The target is a DUF2958 domain-containing protein from Sphingomonadales.

Target sequence: MMNIRREVEARLKGFPLYSQEKLADPIVHCKLFHAYGSATWYLTEFDGQDIAFGYVTGMVADEWGYVAISELEALRIAKTIPRIECDVHFRPIIFSKLRIQEGF

Starting minibinder sequence: MTAAEIRQRLITLLRRGGFPDFDDAEASEYIRRAAKAAGSYEEFLFALQRFYVRQARKQGFSRQEADREYRKIVKENPDDFEEAWRILRQ

The two are predicted to dock like this:
């Protein structure tokens, strides 16, 4: 059961886009990761529909940015197996401590 | 139009947003890498947005202000961004 949309909706409820923009040290609520690669999304905000905001590692550069949950859901192995999974054990954590915990 | 020329065209467009004072060589390299890494046009636009917002925030602008300007630039120049994606994703 790798329904990342359900996890994103539940974990980021109450944190719409821009809700944490004035915080120097926002709370990360959700970690999505590429099960077969290095890309990881540490999400802080979600528009309630499709667009999330967070810190992305393991891609072009480590940086804050947007991602469409529908695009992540569409990434598949053999057209059926999701490439992107949610870390179901991830607990909310402020970004500065997350950096230490994850080593980025 | 060459890959280098279209990257410079996008840089020119992004500068019209009024925020970003960024290095052309850095921007050009970022655009090149973003086009190679993106699996879709939407991902390409999000990658460019990440770069744009980062530069704007270094200059003291909020993420919301930068996003508004970025969306305006893309909305006003859709053919340029679409052509850039088509050319650069090779």
């Amino acid at each position: 059961m790798m329904n990342i949309r359900r996890e994103v909706e539940a974990r980021l409820k109450g944190f719409p886009l821009y809700s944490q923009e004035k915080l120097a040290d926002p709370i990360v609520h959700c970690k999505l990761f590429h099960a077969y690669g290095s890309a990881t999304w540490y999400l802080t905000e979600f528009d309630g529909q499709d667009i999330a905001f967070g810190y992305v590692t393991g891609m072009v550069a480590d940086e804050w940015g947007y991602v469409a949950i529908s695009e992540l859901e569409a990434l598949r192995i053999a057209k059926t197996i999701p490439r992107i999974e949610c870390d179901v054990h991830f607990r909310p954590i402020i970004f500065s401590k997350l950096r230490i915990q994850e080593g980025f | 139009m060459t890959a280098a020329e279209i990257r410079q065209r996008l840089i020119t467009l992004l500068r019209r947003g009024g925020f970003p004072d960024f290095d052309d060589a850095e921007a050009s390299e970022y655009i090149r890498r973003a086009a190679k890494a993106a699996g879709s046009y939407e991902e390409f636009l999000f990658a460019l947005q990440r770069f744009y917002v980062r530069q704007a925030r270094k200059q003291g602008f909020s993420r919301q202000e930068a996003d508004r300007e970025y969306r305006k630039i893309v909305k006003e120049n859709p053919d340029d961004f679409e052509e850039a994606w088509r050319i650069l994703r090779q």

Every structure and outcome here comes from computer prediction, with nothing measured in an assay.

What does Y41L, in the binder's helix 3, do?

Prediction: Affinity is essentially unchanged, and the parent sequence stays. Neither tyrosine nor leucine makes lasting contact with the target.

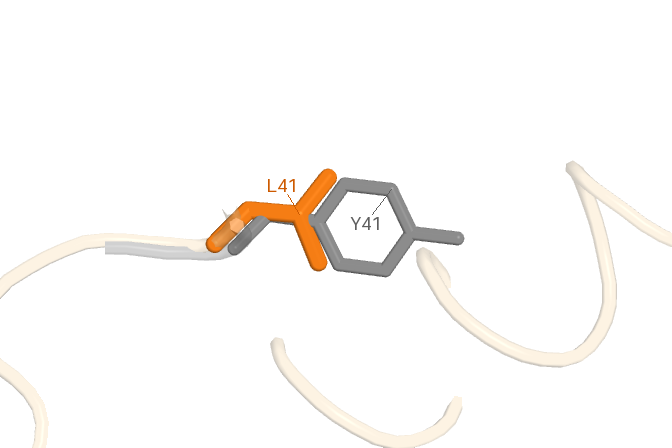
Y41L, with the old side chain gray and the new one orange; target residues, blue in these close-ups, are too distant to appear. In every panel, a dashed line is a polar contact in that particular model; the discussion ignores those that don't recur across predictions.

How does a mutant with E42L in helix 3 and D67M in helix 4 fare?

Prediction: Affinity is lower, and the mutant cannot be placed reliably on the target. Leucine removes a like-charge pairing with target E71, but methionine gives up D67's hydrogen bonds to target Y18 and Y66. That loss may outweigh any relief, though the effects cannot be separated.

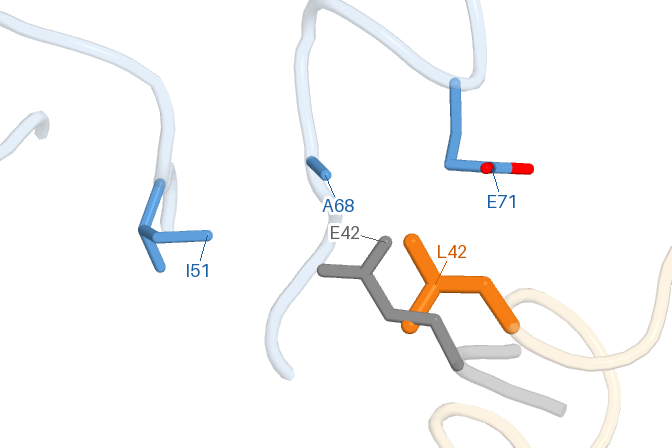
E42L with target I51, A68 and E71.

What about D67P alone?

Prediction: Affinity falls, and the binding position is uncertain. Proline cannot replace the aspartate's hydrogen bonds to the two target tyrosines, and it may also distort helix 4.

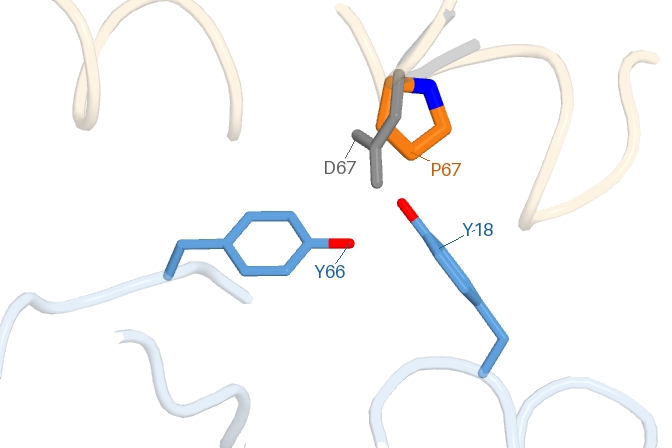
D67P laid onto the parent's pose, with target Y18 and Y66.

What follows from A37M in helix 2?

Prediction: Affinity holds about level. Alanine only grazes target V60, while methionine rests against M59 and V60, and binder R63 gains a backbone hydrogen bond to target E21. The added contact brings no clear benefit, so A37 stays.

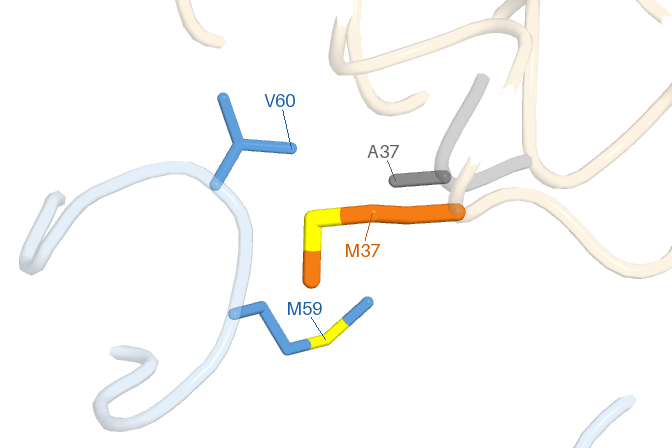
A37M with target M59 and V60.

How do R50A in helix 3 and Q64R in helix 4 act together?

Prediction: Affinity is much higher, and this mutant becomes the parent sequence. R50 lies against target E63, W64 and G65 and forms a salt bridge with E63; alanine just brushes them. R64 keeps the glutamine's contact with target Y18 and backbone hydrogen bond to E21. Binder R63 gains a backbone hydrogen bond to E21, while binder R33 loses its bond to target V60. Less crowding at 50 or positive charge near E21 could be responsible, but neither substitution is tested alone.

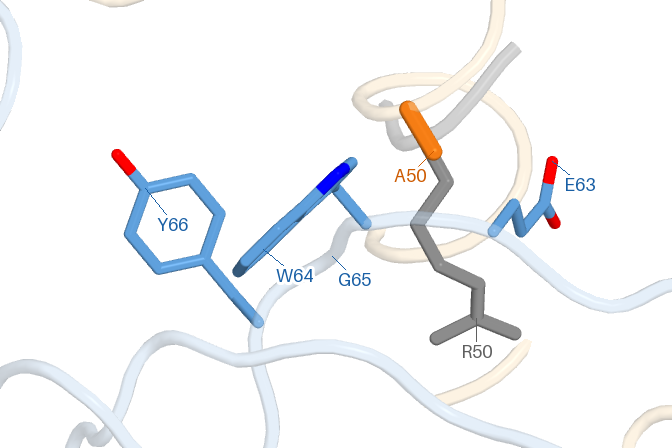
R50A with target E63, W64, G65 and Y66.

What happens with Q49F in helix 3 and R63H in helix 4?

Prediction: Affinity is far lower, with no dependable binding arrangement. In the parent, Q49 touches target Y66, while R63 lies against target Y18 and F53, hydrogen-bonds to E21 and Y66, and forms a salt bridge with E45. The shorter, mostly neutral histidine probably cannot do all this, though phenylalanine may share the blame.

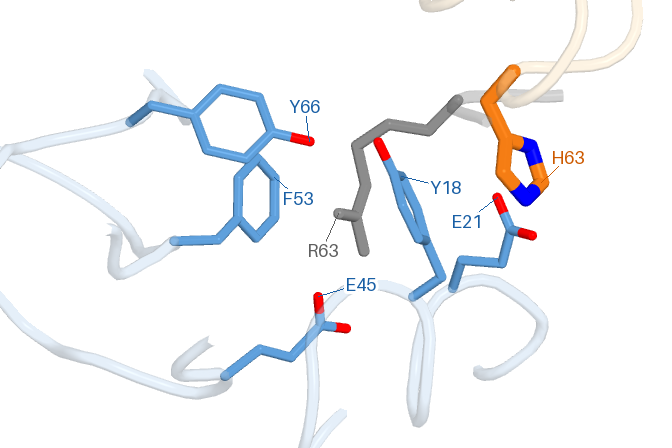
R63H laid onto the parent's pose, with target Y18, E21, E45, F53 and Y66.

What is the effect of F46Y in helix 3?

Prediction: The mutant has lower affinity. Phenylalanine covers target I51, Y66, V67 and A68, but tyrosine keeps only I51 and Y66. Its hydroxyl seems to fit this largely nonpolar patch poorly.

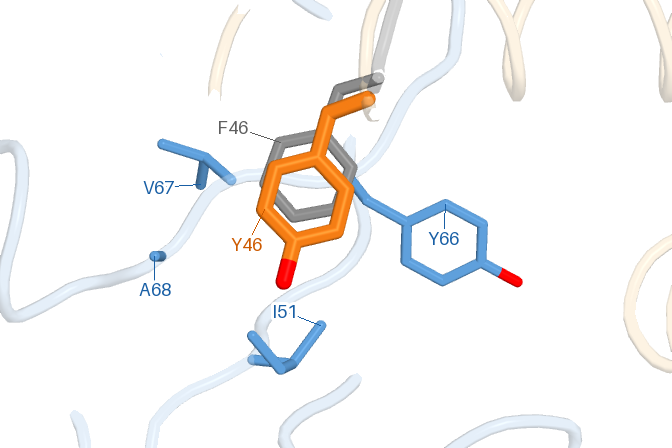
F46Y with target I51, Y66, V67 and A68.

How does R57K in helix 3 combine with R63E?

Prediction: Affinity drops sharply, and the complex is no longer modelled with confidence. R57 only skims target E21, and lysine keeps its charge. R63E is the likelier cause, since it puts an acid where arginine meets the target's acidic E45 and E21.

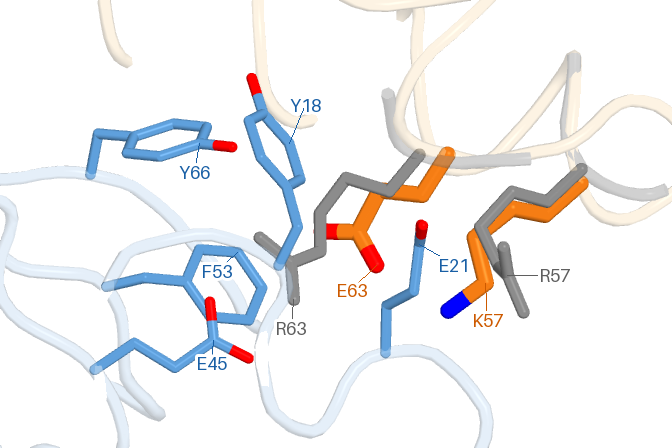
R63E and R57K laid onto the parent's pose, with target Y18, E21, E45, F53 and Y66.

What does E43A in helix 3 do?

Prediction: Affinity is higher, and E43A joins the parent sequence. The glutamate sits near target E71, which is also negative, whereas alanine makes only faint contact. Relief of repulsion is the likely explanation.

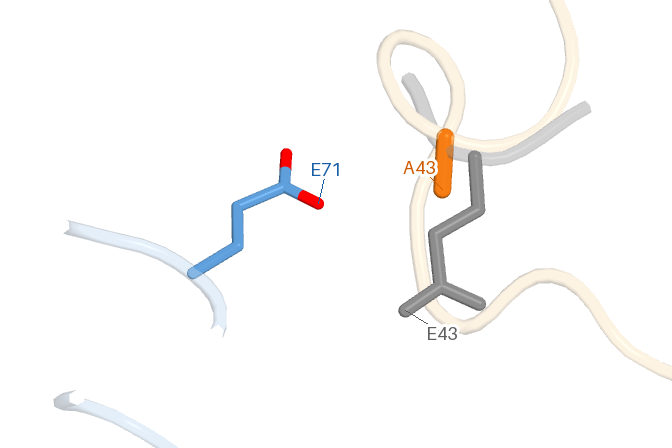
E43A with target E71.

How does F46L compare?

Prediction: Affinity is lower. Leucine keeps the ring's current contacts with target I51, Y66 and V67 and adds A68, but other contacts shift. Binder R63 trades its hydrogen bond to Y66 for simple contact, binder Y30 and E42 stop resting on target E63 and E71 respectively, and E42 nears the target's acidic D50. The smaller side chain may seat the binder differently.

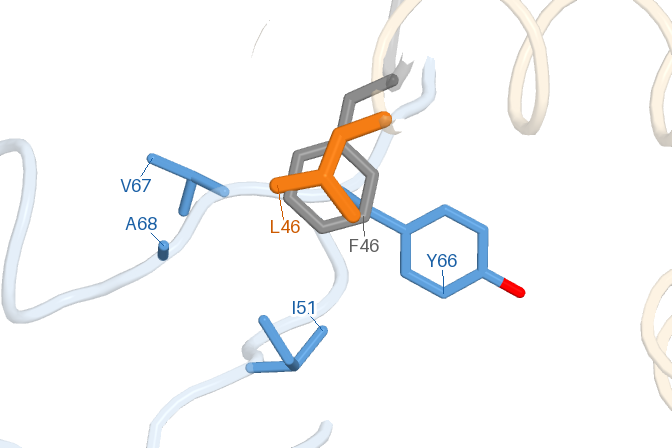
F46L with target I51, Y66, V67 and A68.

What comes of R33K in helix 2 with F46E?

Prediction: Affinity is much lower. Lysine still touches target V60 but lacks the hydrogen bond that R33 again makes to its backbone in the current parent. Glutamate at 46 abandons the nonpolar patch and sits near the like-charged target E71, and binder R63 loses its bond to target Y66. Both substitutions may contribute.

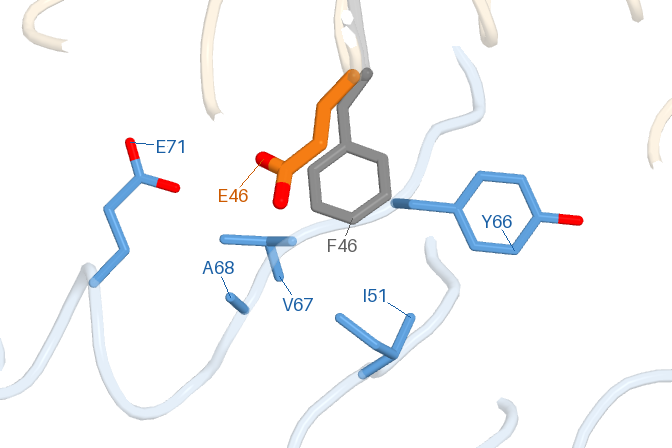
F46E with target I51, Y66, V67, A68 and E71.

What happens with A47F in helix 3?

Prediction: Affinity rises, and A47F is carried forward. Alanine has no consistent target contact, but phenylalanine reaches target M59 and V60, and binder A50 settles against target E63. The ring probably helps by burying nonpolar surface. A37M reaches the same pair without benefit, so the position or shape of the side chain seems to matter.

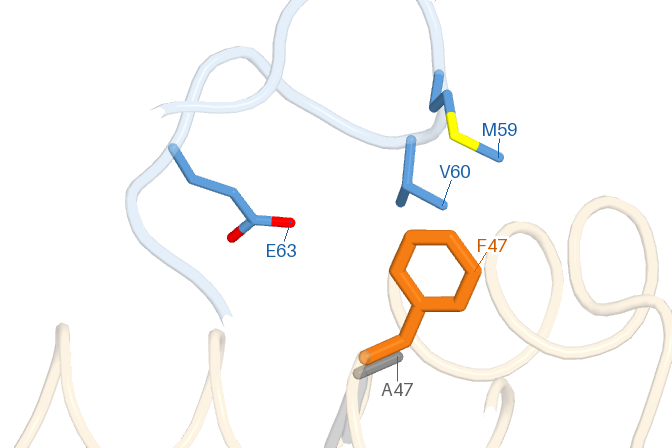
A47F with target M59, V60 and E63.

How does a mutant with R33S and Q49M fare?

Prediction: Affinity falls steeply. Serine loses the arginine's hydrogen bond to the target V60 backbone and hardly reaches that residue, while methionine keeps Q49's contact with target Y66. Binder F46 also parts from target V67, and binder A50 from target E63. The contacts point toward R33S without isolating it.

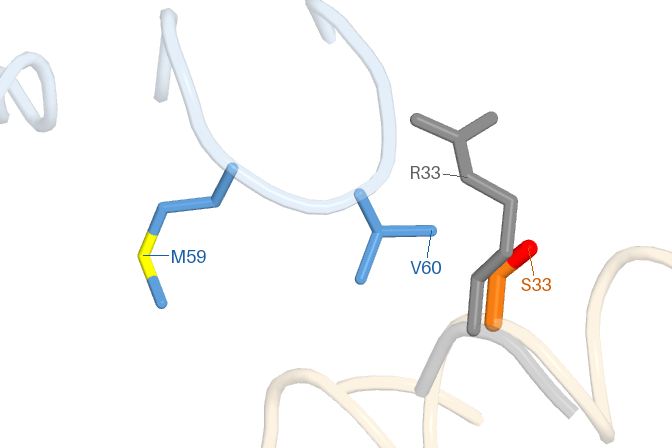
R33S with target M59 and V60.

What if F46L is paired with R64Y?

Prediction: Affinity is lower. Tyrosine preserves the contact with target Y18 and the backbone hydrogen bond to E21, but not the salt bridge R64 now makes with E21. Leucine again adds target A68, while binder R63 loses its bond to target Y66. F46L alone also lowers predicted affinity, so the cost of R64Y is unclear.

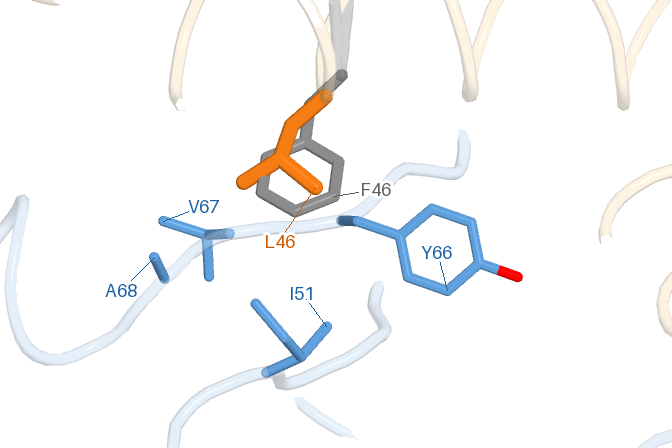
F46L with target I51, Y66, V67 and A68.

What does Y30K in helix 2 do?

Prediction: The result is much lower affinity. Tyrosine lies against target V60 and E63 and hydrogen-bonds to E63; lysine offers only a salt bridge to E63. Binder R33 loses its hydrogen bond to V60, binder F47 its contact with V60, and binder A50 its contact with E63. The ring appears to support this whole cluster.

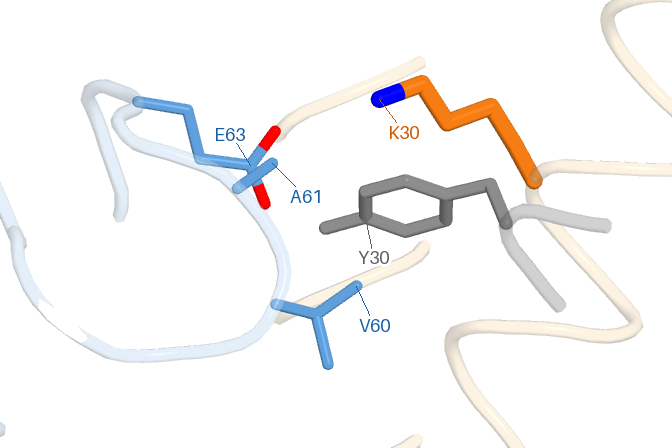
Y30K with target V60, A61 and E63.

What about R68A in helix 4?

Prediction: Affinity is about the same, and R68 is retained. Neither side chain engages the target consistently.

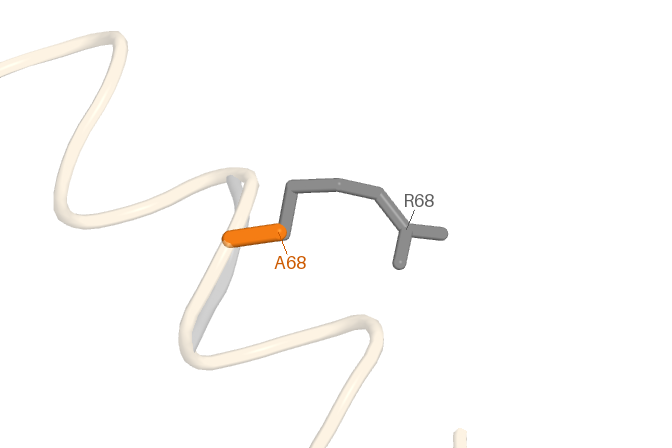
R68A, with no target residue near enough to be drawn.

How does F46L behave alongside Q49R?

Prediction: Affinity is again lower. Arginine touches target Y66 just as glutamine does, and leucine adds target A68. As in the other F46L mutants, binder R63 loses its hydrogen bond to Y66 and binder E42 approaches target D50, so leucine may account for the decline.

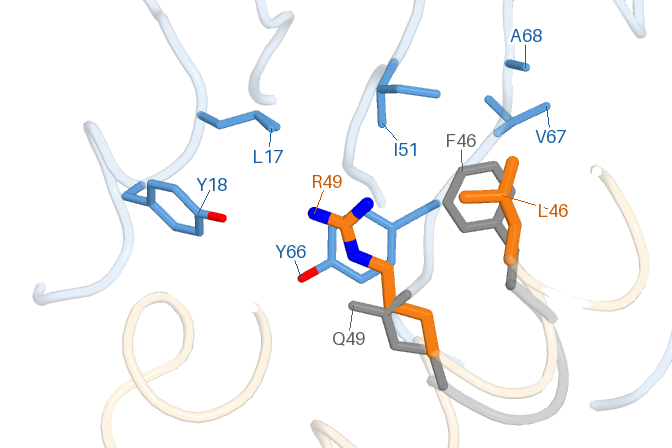
F46L and Q49R with target L17, Y18, I51, Y66, V67 and A68.

What is the effect of A50Q?

Prediction: Affinity is far lower. Alanine sits against target E63, whereas glutamine touches W64 and G65 and hydrogen-bonds to the W64 backbone. Binder R63 loses side-on contact with target E21, and binder E42 nears target D50. Despite the new bond, a longer side chain may prevent close seating, which would also fit the gain when R50 is replaced.

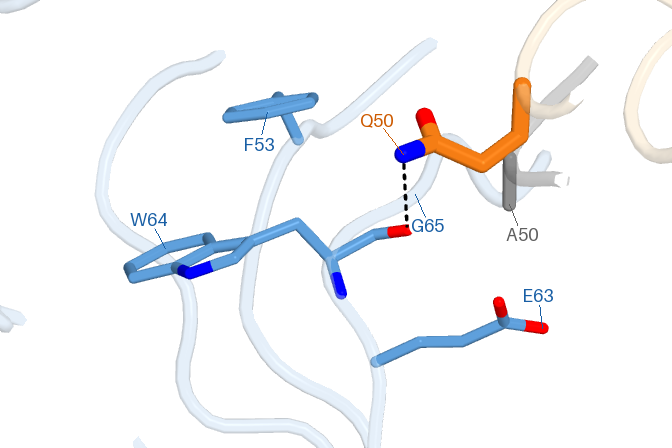
A50Q with target F53, E63, W64 and G65.

The best design overall carries E43A, A47F, R50A and Q64R. Its interface is modelled with confidence, and its predicted affinity is much higher than the starting design's.

Final sequence: MTAAEIRQRLITLLRRGGFPDFDDAEASEYIRRAAKAAGSYEAFLFFLQAFYVRQARKQGFSRREADREYRKIVKENPDDFEEAWRILRQ

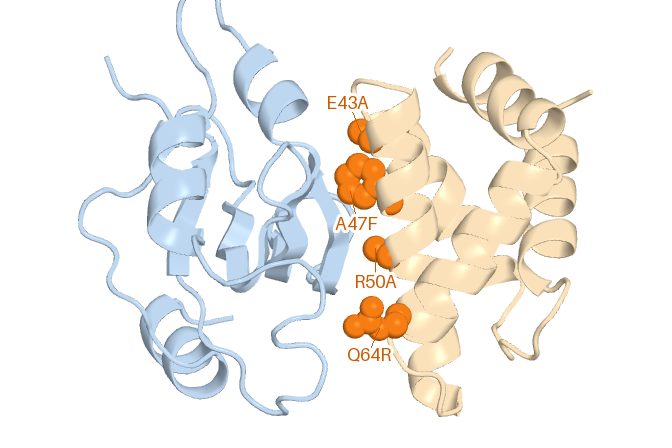
The final complex, with the target pale blue, the binder pale orange and side chains that differ from the start as orange spheres.

Against this target, the predictions favor aromatic side chains on the nonpolar patches: binder F46 on target I51, Y66 and V67, binder F47 on target M59 and V60, and binder Y30 on target V60 and E63. They also favor alanine at binder position 50, close against the target's strand, and at 43, near target E71.

Around these, the favored design uses binder R63 to reach target E45 and Y66, R64 to pair with target E21, R33 to bond to the target V60 backbone, and D67 to bond to target Y18 and Y66. Support for the arginines comes from paired substitutions, so their individual contributions are less certain.

The predictions argue against acids at binder positions 43, 46 and 63, tyrosine or leucine at 46, lysine at 30, proline at 67 and a long side chain at 50. A new salt bridge or hydrogen bond is not enough if the surrounding fit suffers.